# A nanobody on a DUF306 domain, one replacement at a time

The target is a DUF306 domain-containing protein from unclassified Rhodobacterales, and the binder is a single-domain antibody, or nanobody. All structures and all changes in binding described here are computed; none has been measured. Residues are numbered sequentially along each chain as shown, not by an antibody scheme.

Target sequence: MFLAALTACDSPSLRMHGANRQVVEVGGSLFAVHWRGDEVEIYRTSIELSPSMSLTFAKATRAVEIATGCRVENGSLGGDVALMTARLECPGA

Starting binder sequence: QVQLQESGGGLVQAGGSLRLSCAASGSTSSISDMGWYRQAPGKLRELVAAIFSDGSTWYADSVKGRFTISRDNAKNTVYLQMNSLKAEDTAVYYCNALEKEDGEEYEYWGQGTQVTVSS

Co-folded model of the target and the binder:
């Protein structure tokens, strides 16, 4: 009798297969930054209770700048405290 | 418990400068992130600048290059140096601090200080 291992291959991080990925720590928070072209997904991977959305978004913006060398396009950062999305403005693009 | 007291607000002409101070008192050893928010009439409160526990900083795009946040850990005080002020900077400015204690995070707010920029 074989039980096939059930895998969750379609997690949000797996949808960015082949994308660039970097983990960045900002102010004690950890972010997994995934980007391809001008699109970025940011996962907060550190354990934090009752996080402030404003501070989490500020830290994530710094994490994206550190990881990618690009700015976050003004007004493009969205999502929630665990999963954020944004668009990049990269020098020389 | 942590208590925050802002000072340094007031009336200033456009192009001028102000320095806001926020002194933290009480059990301040567990304070991690600190920041400044502002709220203009009819608008939502927005984060303007933050200084994180690792000393890194963040600024809203509308204030980059004009505002500087800094912290004096010996005095448990955070500052916001505001230069080249514009009418749109008029708001009540609130100091905010996070405290991390025993795996819990607590958020504290000051009473706010009015900044008015006349044209």
């Amino acid at each position: 009798m074989f039980l096939a291992a059930l895998t969750a291959c379609d997690s949000p991080s797996l949808r960015m297969h082949g994308a660039n990925r970097q983990v960045v720590e900002v102010g004690g928070s950890l972010f997994a930054v995934h980007w391809r072209g001008d699109e970025v997904e940011i996962y907060r991977t550190s354990i934090e209770l009752s996080p402030s959305m404003s501070l989490t978004f500020a830290k994530a913006t710094r994490a994206v700048e550190i990881a990618t060398g690009c700015r976050v396009e003004n007004g493009s950062l969205g999502g929630d405290v665990a999963l954020m999305t944004a668009r990049l403005e990269c020098p020389g693009a | 418990q942590v208590q925050l007291q802002e000072s340094g607000g007031g009336l200033v002409q456009a192009g001028g400068s102000l320095r806001l101070s926020c002194a933290a008192s009480g059990s301040t050893s567990s304070i991690s992130d600190m920041g400044w928010y502002r709220q203009a009439p009819g608008k939502l409160r927005e984060l303007v600048a933050a200084i994180f526990s690792d000393g890194s900083t963040w600024y809203a795009d509308s204030v980059k290059g004009r505002f500087t946040i800094s912290r004096d850990n010996a005095k448990n005080t955070v500052y916001l140096q505001m230069n080249s002020l514009k009418a749109e900077d008029t708001a009540v400015y609130y100091c905010n601090a996070l405290e991390k204690e025993d795996g819990e995070e607590y958020e504290y707010w000051g009473q706010g200080t009015q900044v008015t920029v006349s044209s």

The starting nanobody sits across a target helix, an adjoining strand and the loops beside them. From CDR2, the binder's Phe52 lies against Val26, Gly27, Ala58 and Lys59 of the target, Asp54 hydrogen-bonds to the backbone of Gly27, and Trp58 covers Ala58 and Thr61. Asp33 in CDR1 forms a salt bridge with the target's Lys59. Framework Leu47 and CDR3 Leu98 both rest on the target's Leu55. One awkward spot is visible: the binder's Glu105 lies near the target's Glu48, and both are negatively charged.

## 1. Leu98Ala with Lys100Asp

This double mutant changes two CDR3 residues, and the predicted effect is negative. Leu98 fills space against the target's Leu55, while Lys100 has no steady partner. The model finds no reliable placement for either new side chain. Alanine probably offers too little greasy surface for Leu55, but the pair cannot show how much Asp100 contributes.

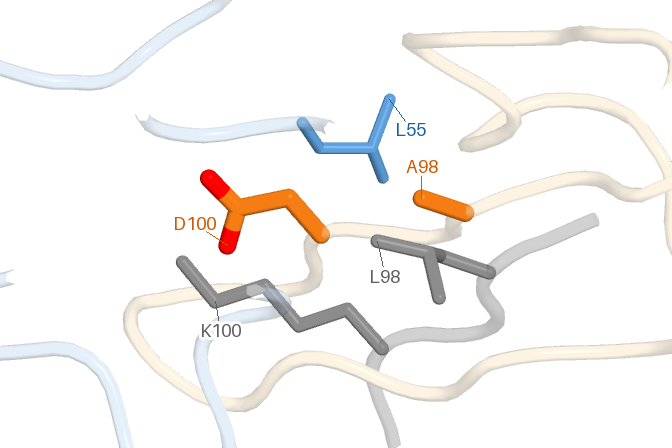
Close-up of Leu98Ala with Lys100Asp near the target's Leu55, with the old side chains gray, the new ones orange and the target blue. Each close-up shows one of several predicted models, with close polar atoms joined by dashes; some don't hold up in repeat predictions, and the text doesn't count them.

## 2. Phe52Leu with Glu107Asp

Here a CDR2 aromatic becomes leucine and a CDR3 acid is shortened; the effect is predicted to be negative. Phe52 spans Val26, Gly27, Ala58 and Lys59 of the target, whereas Glu107 makes no steady contact. Leucine is greasy but smaller and lacks the flat ring, a likely handicap on so broad a surface. The mutant's own pose is uncertain, and the two replacements are not separated.

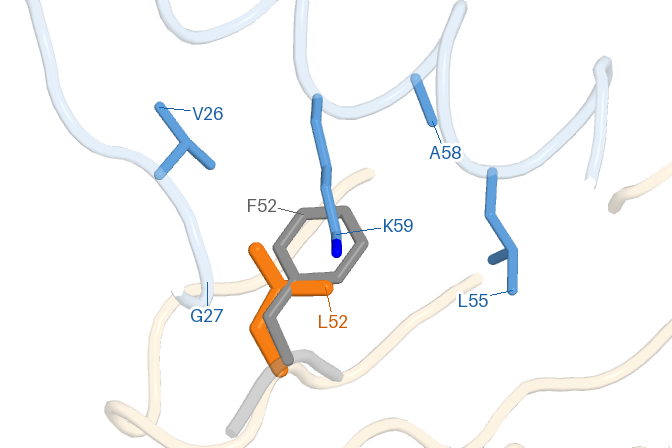
Close-up of Phe52Leu, laid onto the earlier design's pose, with the target's Val26, Gly27, Leu55, Ala58 and Lys59.

## 3. Asp54Leu

For this single replacement in CDR2, the predicted effect is negative. In the working design, the Asp54 side chain hydrogen-bonds to the backbone of the target's Gly27 and also touches that residue. Leucine cannot form a side-chain hydrogen bond, which plausibly accounts for the loss, though the model gives no dependable view of what Leu54 does instead.

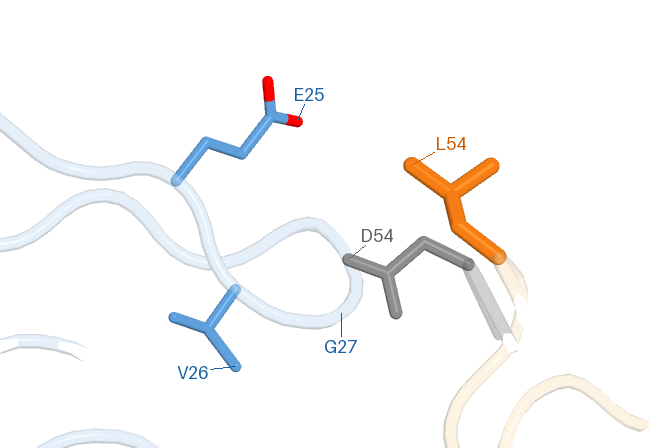
Close-up of Asp54Leu, laid onto the earlier design's pose, with the target's Glu25, Val26 and Gly27.

## 4. Phe52Ile with Asp54Glu

Two CDR2 neighbors change together, and again the prediction is negative. Phe52 supplies the broad contact with Val26, Gly27, Ala58 and Lys59; Asp54 supplies the hydrogen bond to Gly27. Isoleucine gives up the aromatic ring, and glutamate keeps the charge on a longer chain. Either could do harm, and with no trustworthy pose the blame cannot be divided.

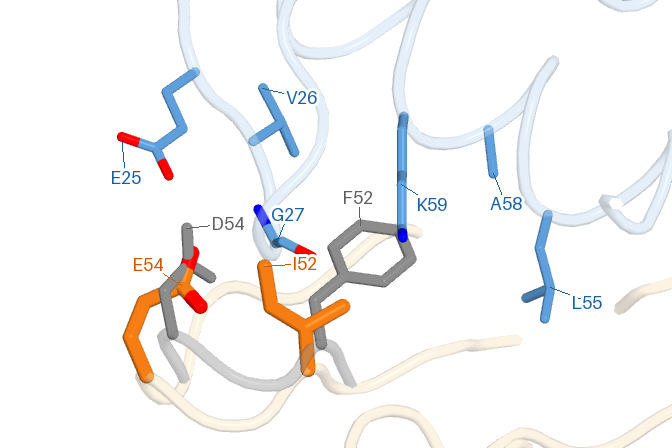
Close-up of Phe52Ile with Asp54Glu, laid onto the earlier design's pose, with the target's Glu25, Val26, Gly27, Leu55, Ala58 and Lys59.

## 5. Asp54Asn

The predicted effect of this mutant is negative, even though the replacement is about as gentle as position 54 allows. Asparagine is nearly the same size as aspartate and can still hydrogen-bond, but it carries no charge. That suggests the negative charge itself matters beside the target's Gly27. The new side chain's placement is unclear, so this remains an inference.

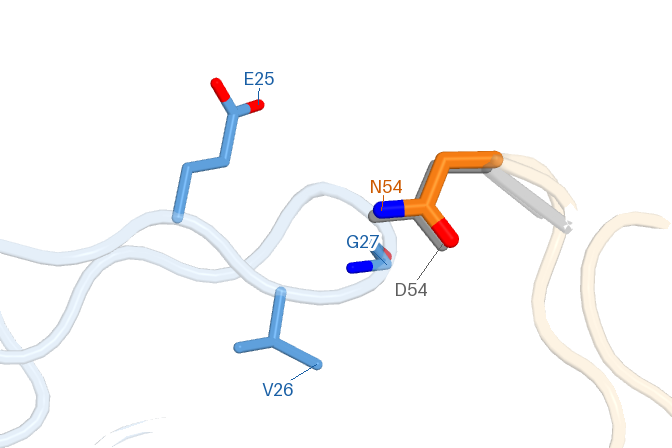
Close-up of Asp54Asn, laid onto the earlier design's pose, with the target's Glu25, Val26 and Gly27.

## 6. Ser53Tyr

Tyrosine in place of this small CDR2 serine gives a negative predicted effect. Ser53 only grazes Gly27 and Gly28 of the target, so little direct contact is at stake. The likelier problem is bulk: a large ring has to find room between Phe52 and Asp54, which both have work to do. The model does not place Tyr53 with confidence.

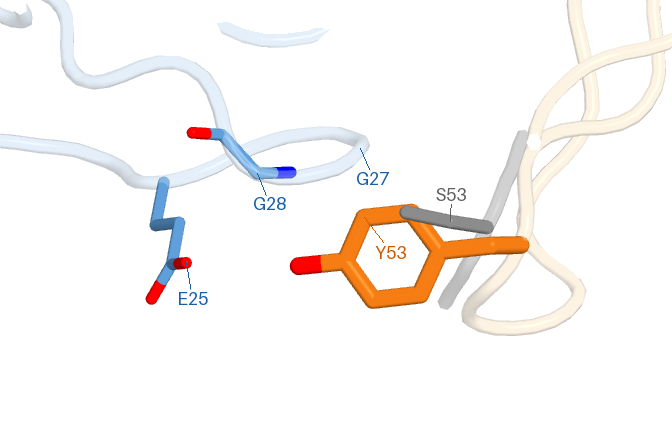
Close-up of Ser53Tyr with the target's Glu25, Gly27 and Gly28.

## 7. Leu98Ala

This mutant tests the alanine of the first trial without its companion, and the effect is still predicted to be negative. Cutting Leu98 back is therefore enough to do damage. The simplest reading is that the target's Leu55 loses a greasy partner, although the position of Ala98 is itself uncertain.

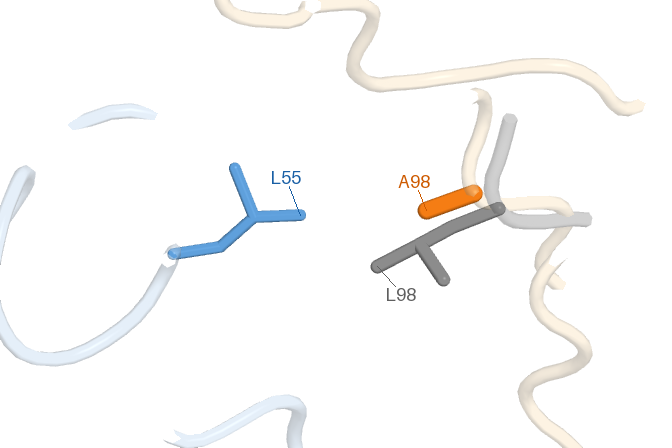
Close-up of Leu98Ala with the target's Leu55.

## 8. Leu98Ile

At the same CDR3 position, isoleucine brings a positive predicted effect, and it joins the working design. Ile98 rests on the target's Leu55, just as Leu98 does. Size and greasiness are preserved, and only the branching differs. The listed contact is the same before and after, so it does not explain why isoleucine does better.

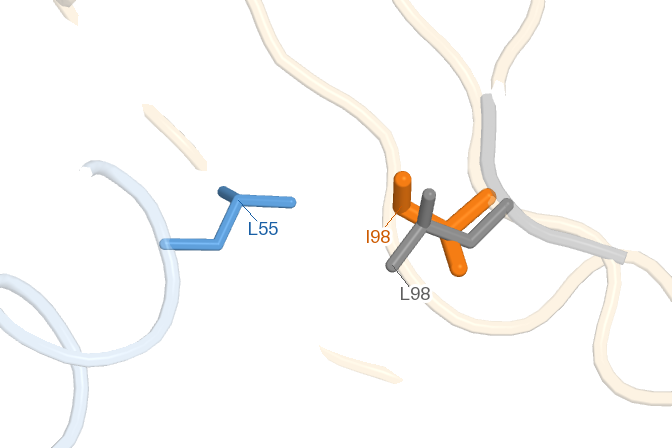
Close-up of Leu98Ile with the target's Leu55.

## 9. Gly103Asn

With Ile98 in place, this CDR3 replacement is predicted to be neutral. Gly103 merely brushes the target's Leu49; in the mutant, residue 103 forms a backbone-to-backbone hydrogen bond with it. On its own, that extra bond does not translate into a predicted gain, and the contacts do not say why. The working design keeps glycine.

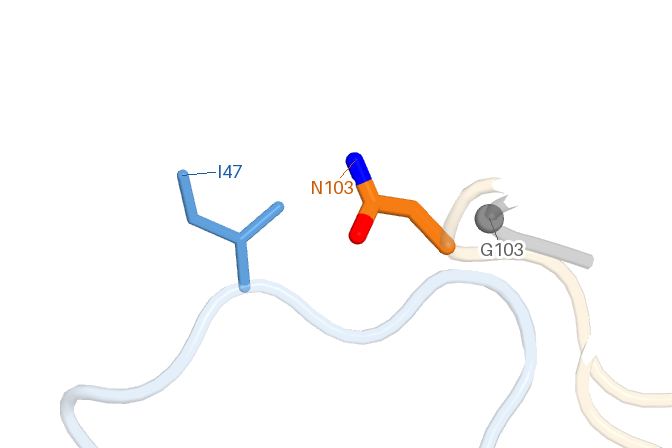
Close-up of Gly103Asn with the target's Ile47.

## 10. Thr57Glu

This CDR2 mutant also comes out neutral in the prediction. Thr57 lies at the margin of the target's Arg62, and Glu57 gets no closer. Opposite charges could attract here, but the modeled contact is too slight for a salt bridge, which fits the lack of change. Threonine stays.

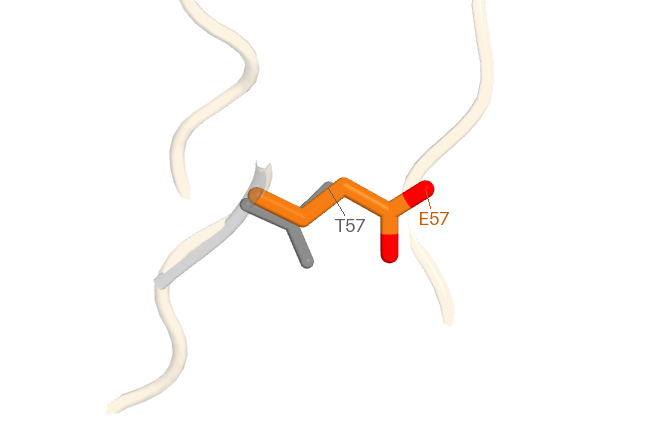
Close-up of Thr57Glu, where no target residue is close enough to be drawn.

## 11. Asp54Tyr

The predicted effect is strongly negative when tyrosine takes over from Asp54. The replacement removes the charge next to the target's Gly27 and adds a bulky ring, so it probably suffers on both counts. Its pose is not reliable enough to show where the ring goes.

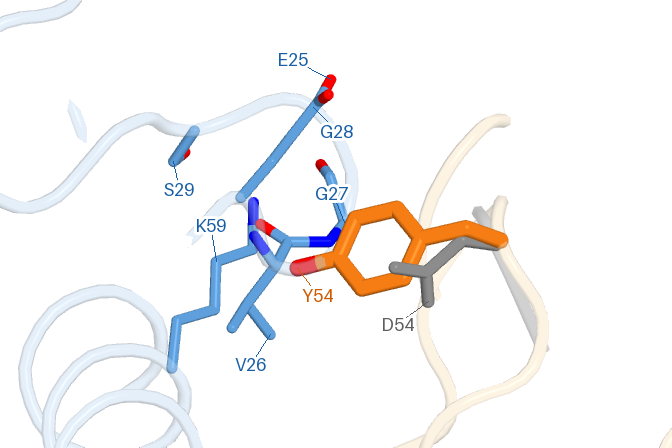
Close-up of Asp54Tyr, laid onto the earlier design's pose, with the target's Glu25, Val26, Gly27, Gly28, Ser29 and Lys59.

## 12. Ile98Leu with Glu104Tyr

This CDR3 pair returns residue 98 to leucine and puts an aromatic at 104; the predicted effect is negative. Leu98 still covers the target's Leu55, and Tyr104 gains contact with Leu49, which Glu104 only skims. Leucine was already the weaker choice at 98 by prediction, so the reversion may account for the loss. Tyr104 is never tested alone, and its own effect stays open.

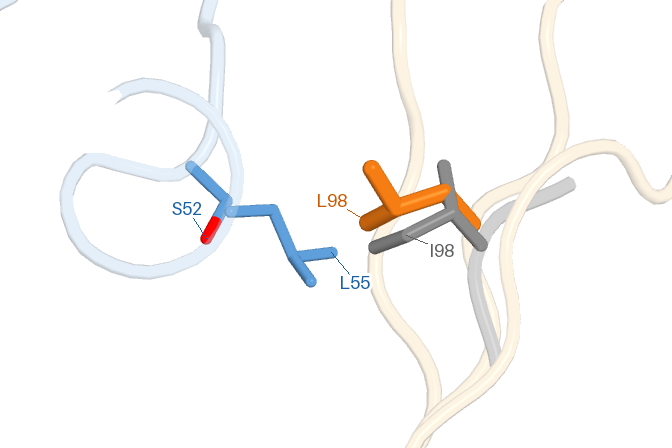
Close-up of Ile98Leu with Glu104Tyr and the target's Ser52 and Leu55.

## 13. Glu101Arg

Reversing the charge at this CDR3 position is predicted to be neutral. Neither Glu101 nor Arg101 holds a steady contact with the target, which makes the indifference unsurprising. Nearby, the binder's Glu105 picks up a hydrogen bond to the backbone of the target's Ser52, but with no predicted benefit. Glutamate remains.

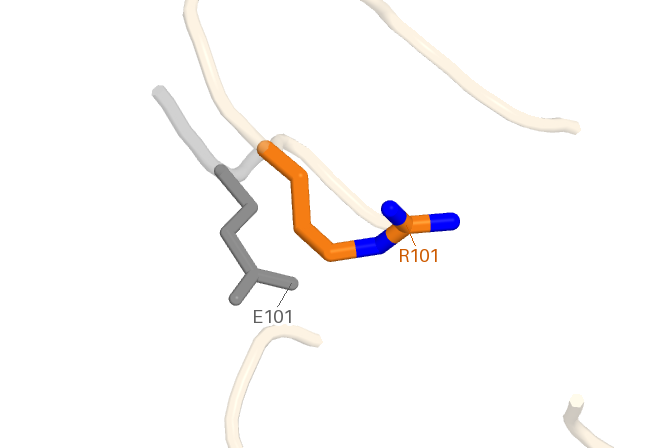
Close-up of Glu101Arg, where no target residue is close enough to be drawn.

## 14. Phe52Gln

Replacing the CDR2 aromatic with a polar side chain gives a strongly negative predicted effect. Phe52 is the residue that spans Val26, Gly27, Ala58 and Lys59 of the target. Glutamine has neither the ring nor the greasy surface, a likely reason for the loss. No confident arrangement emerges for Gln52.

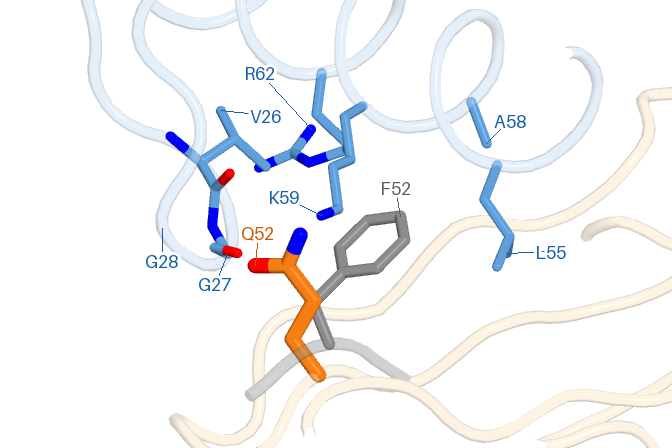
Close-up of Phe52Gln, laid onto the earlier design's pose, with the target's Val26, Gly27, Gly28, Leu55, Ala58, Lys59 and Arg62.

## 15. Ser56Met

For this CDR2 replacement the predicted effect is strongly positive, and Met56 enters the working design beside Ile98. Ser56 hardly reaches the target's Val26, while Met56 lies against both Val26 and Ile66. A long, greasy side chain suits two greasy neighbors, which probably drives the gain. The backbone of Thr57 also forms a hydrogen bond to Arg62 of the target.

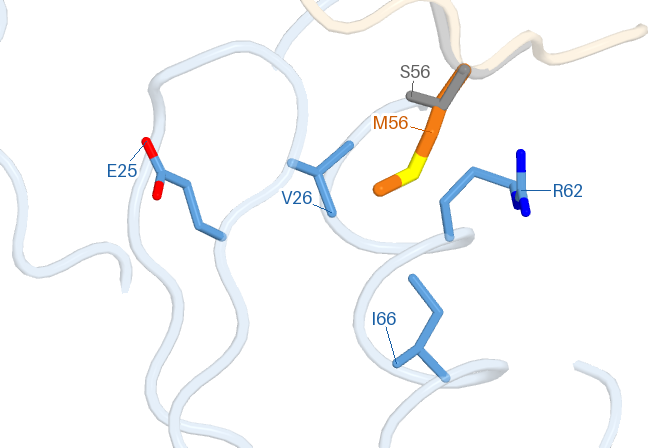
Close-up of Ser56Met with the target's Glu25, Val26, Arg62 and Ile66.

## 16. Phe52Trp

With Met56 present, the larger aromatic at position 52 has a strongly negative predicted effect. Trp52 keeps every target contact of Phe52 and adds Arg62. Elsewhere, however, the hydrogen bond from the Ser53 side chain to the backbone of Gly27 disappears, and Asp54 no longer rests on Gly27. The extra bulk may disturb these neighbors, so more contact at one position need not help overall.

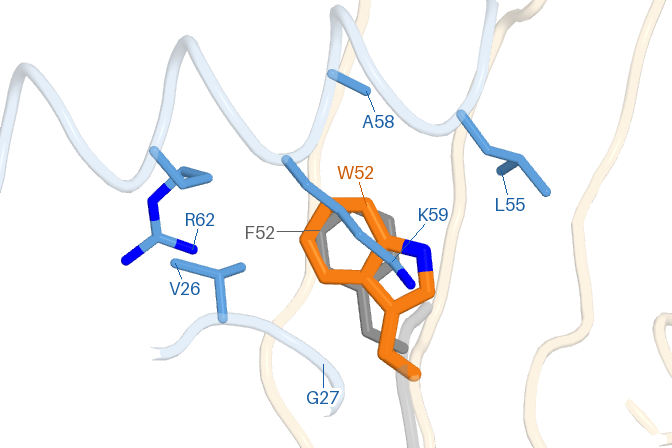
Close-up of Phe52Trp with the target's Val26, Gly27, Leu55, Ala58, Lys59 and Arg62.

## 17. Gly103Asn with Glu104Arg

This CDR3 pair yields a positive predicted effect, and both replacements are carried forward. Asn103 touches the target's Ile47 and shares a backbone-to-backbone hydrogen bond with Leu49. Arg104 lies on Leu49 and hydrogen-bonds to Ser50, where Glu104 made only marginal contact. Swapping an acid for a base may also ease the negative charge near the target's Glu48. Asn103 was neutral alone in an earlier background, which points toward Arg104 or the combination without settling it.

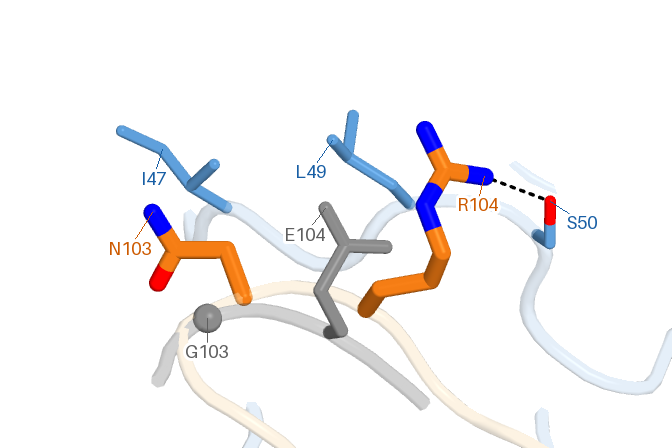
Close-up of Gly103Asn with Glu104Arg and the target's Ile47, Leu49 and Ser50.

## The design that emerges

The best design carries Ser56Met, Leu98Ile, Gly103Asn and Glu104Arg, and its predicted binding is far better than that of the starting nanobody.

Final binder sequence: QVQLQESGGGLVQAGGSLRLSCAASGSTSSISDMGWYRQAPGKLRELVAAIFSDGMTWYADSVKGRFTISRDNAKNTVYLQMNSLKAEDTAVYYCNAIEKEDNREYEYWGQGTQVTVSS

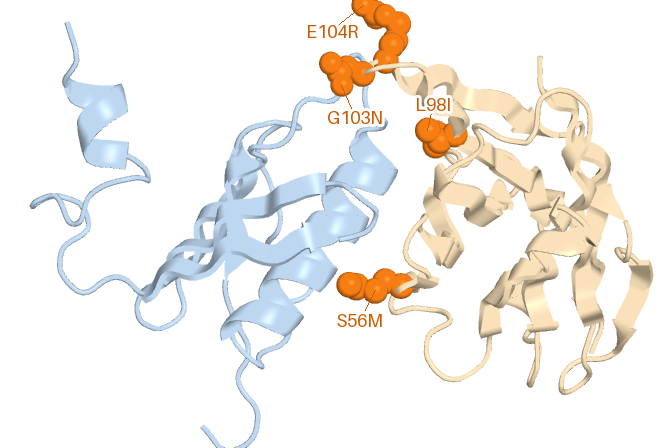
The whole final complex, with the target pale blue, the binder pale orange and the side chains that differ from the start shown as orange spheres.

## What this target wants from a binder

The predictions favor a CDR2 that presses greasy side chains onto the target's strand and helix while keeping one acid beside Gly27. Position 52 wants phenylalanine: glutamine and the larger tryptophan both do much worse alone, and leucine and isoleucine fail in pairs. Position 54 wants aspartate, since asparagine, leucine and tyrosine all lose; glutamate is tried only alongside a change at 52, so its case is less certain. Position 53 is better small than as tyrosine. Position 56 rewards a long, greasy methionine that reaches Val26 and Ile66.

In CDR3, position 98 needs a mid-sized greasy residue against Leu55, with isoleucine ahead of leucine and alanine too small. Asparagine at 103 and arginine at 104 are favored together, near Ile47, Leu49 and Ser50. In the final model Lys100 also pairs with the target's Glu48, a reason to keep a positive charge there, though no replacement tests it alone.

Asp33, Leu47 and Trp58 hold contacts throughout the starting and final models but are never varied, so their importance is inferred. Positions 57 and 101 tolerate the charge changes tried. The main things to avoid are shrinking or overfilling the aromatic site at 52, removing the acid at 54, and judging a replacement only by the contacts it adds.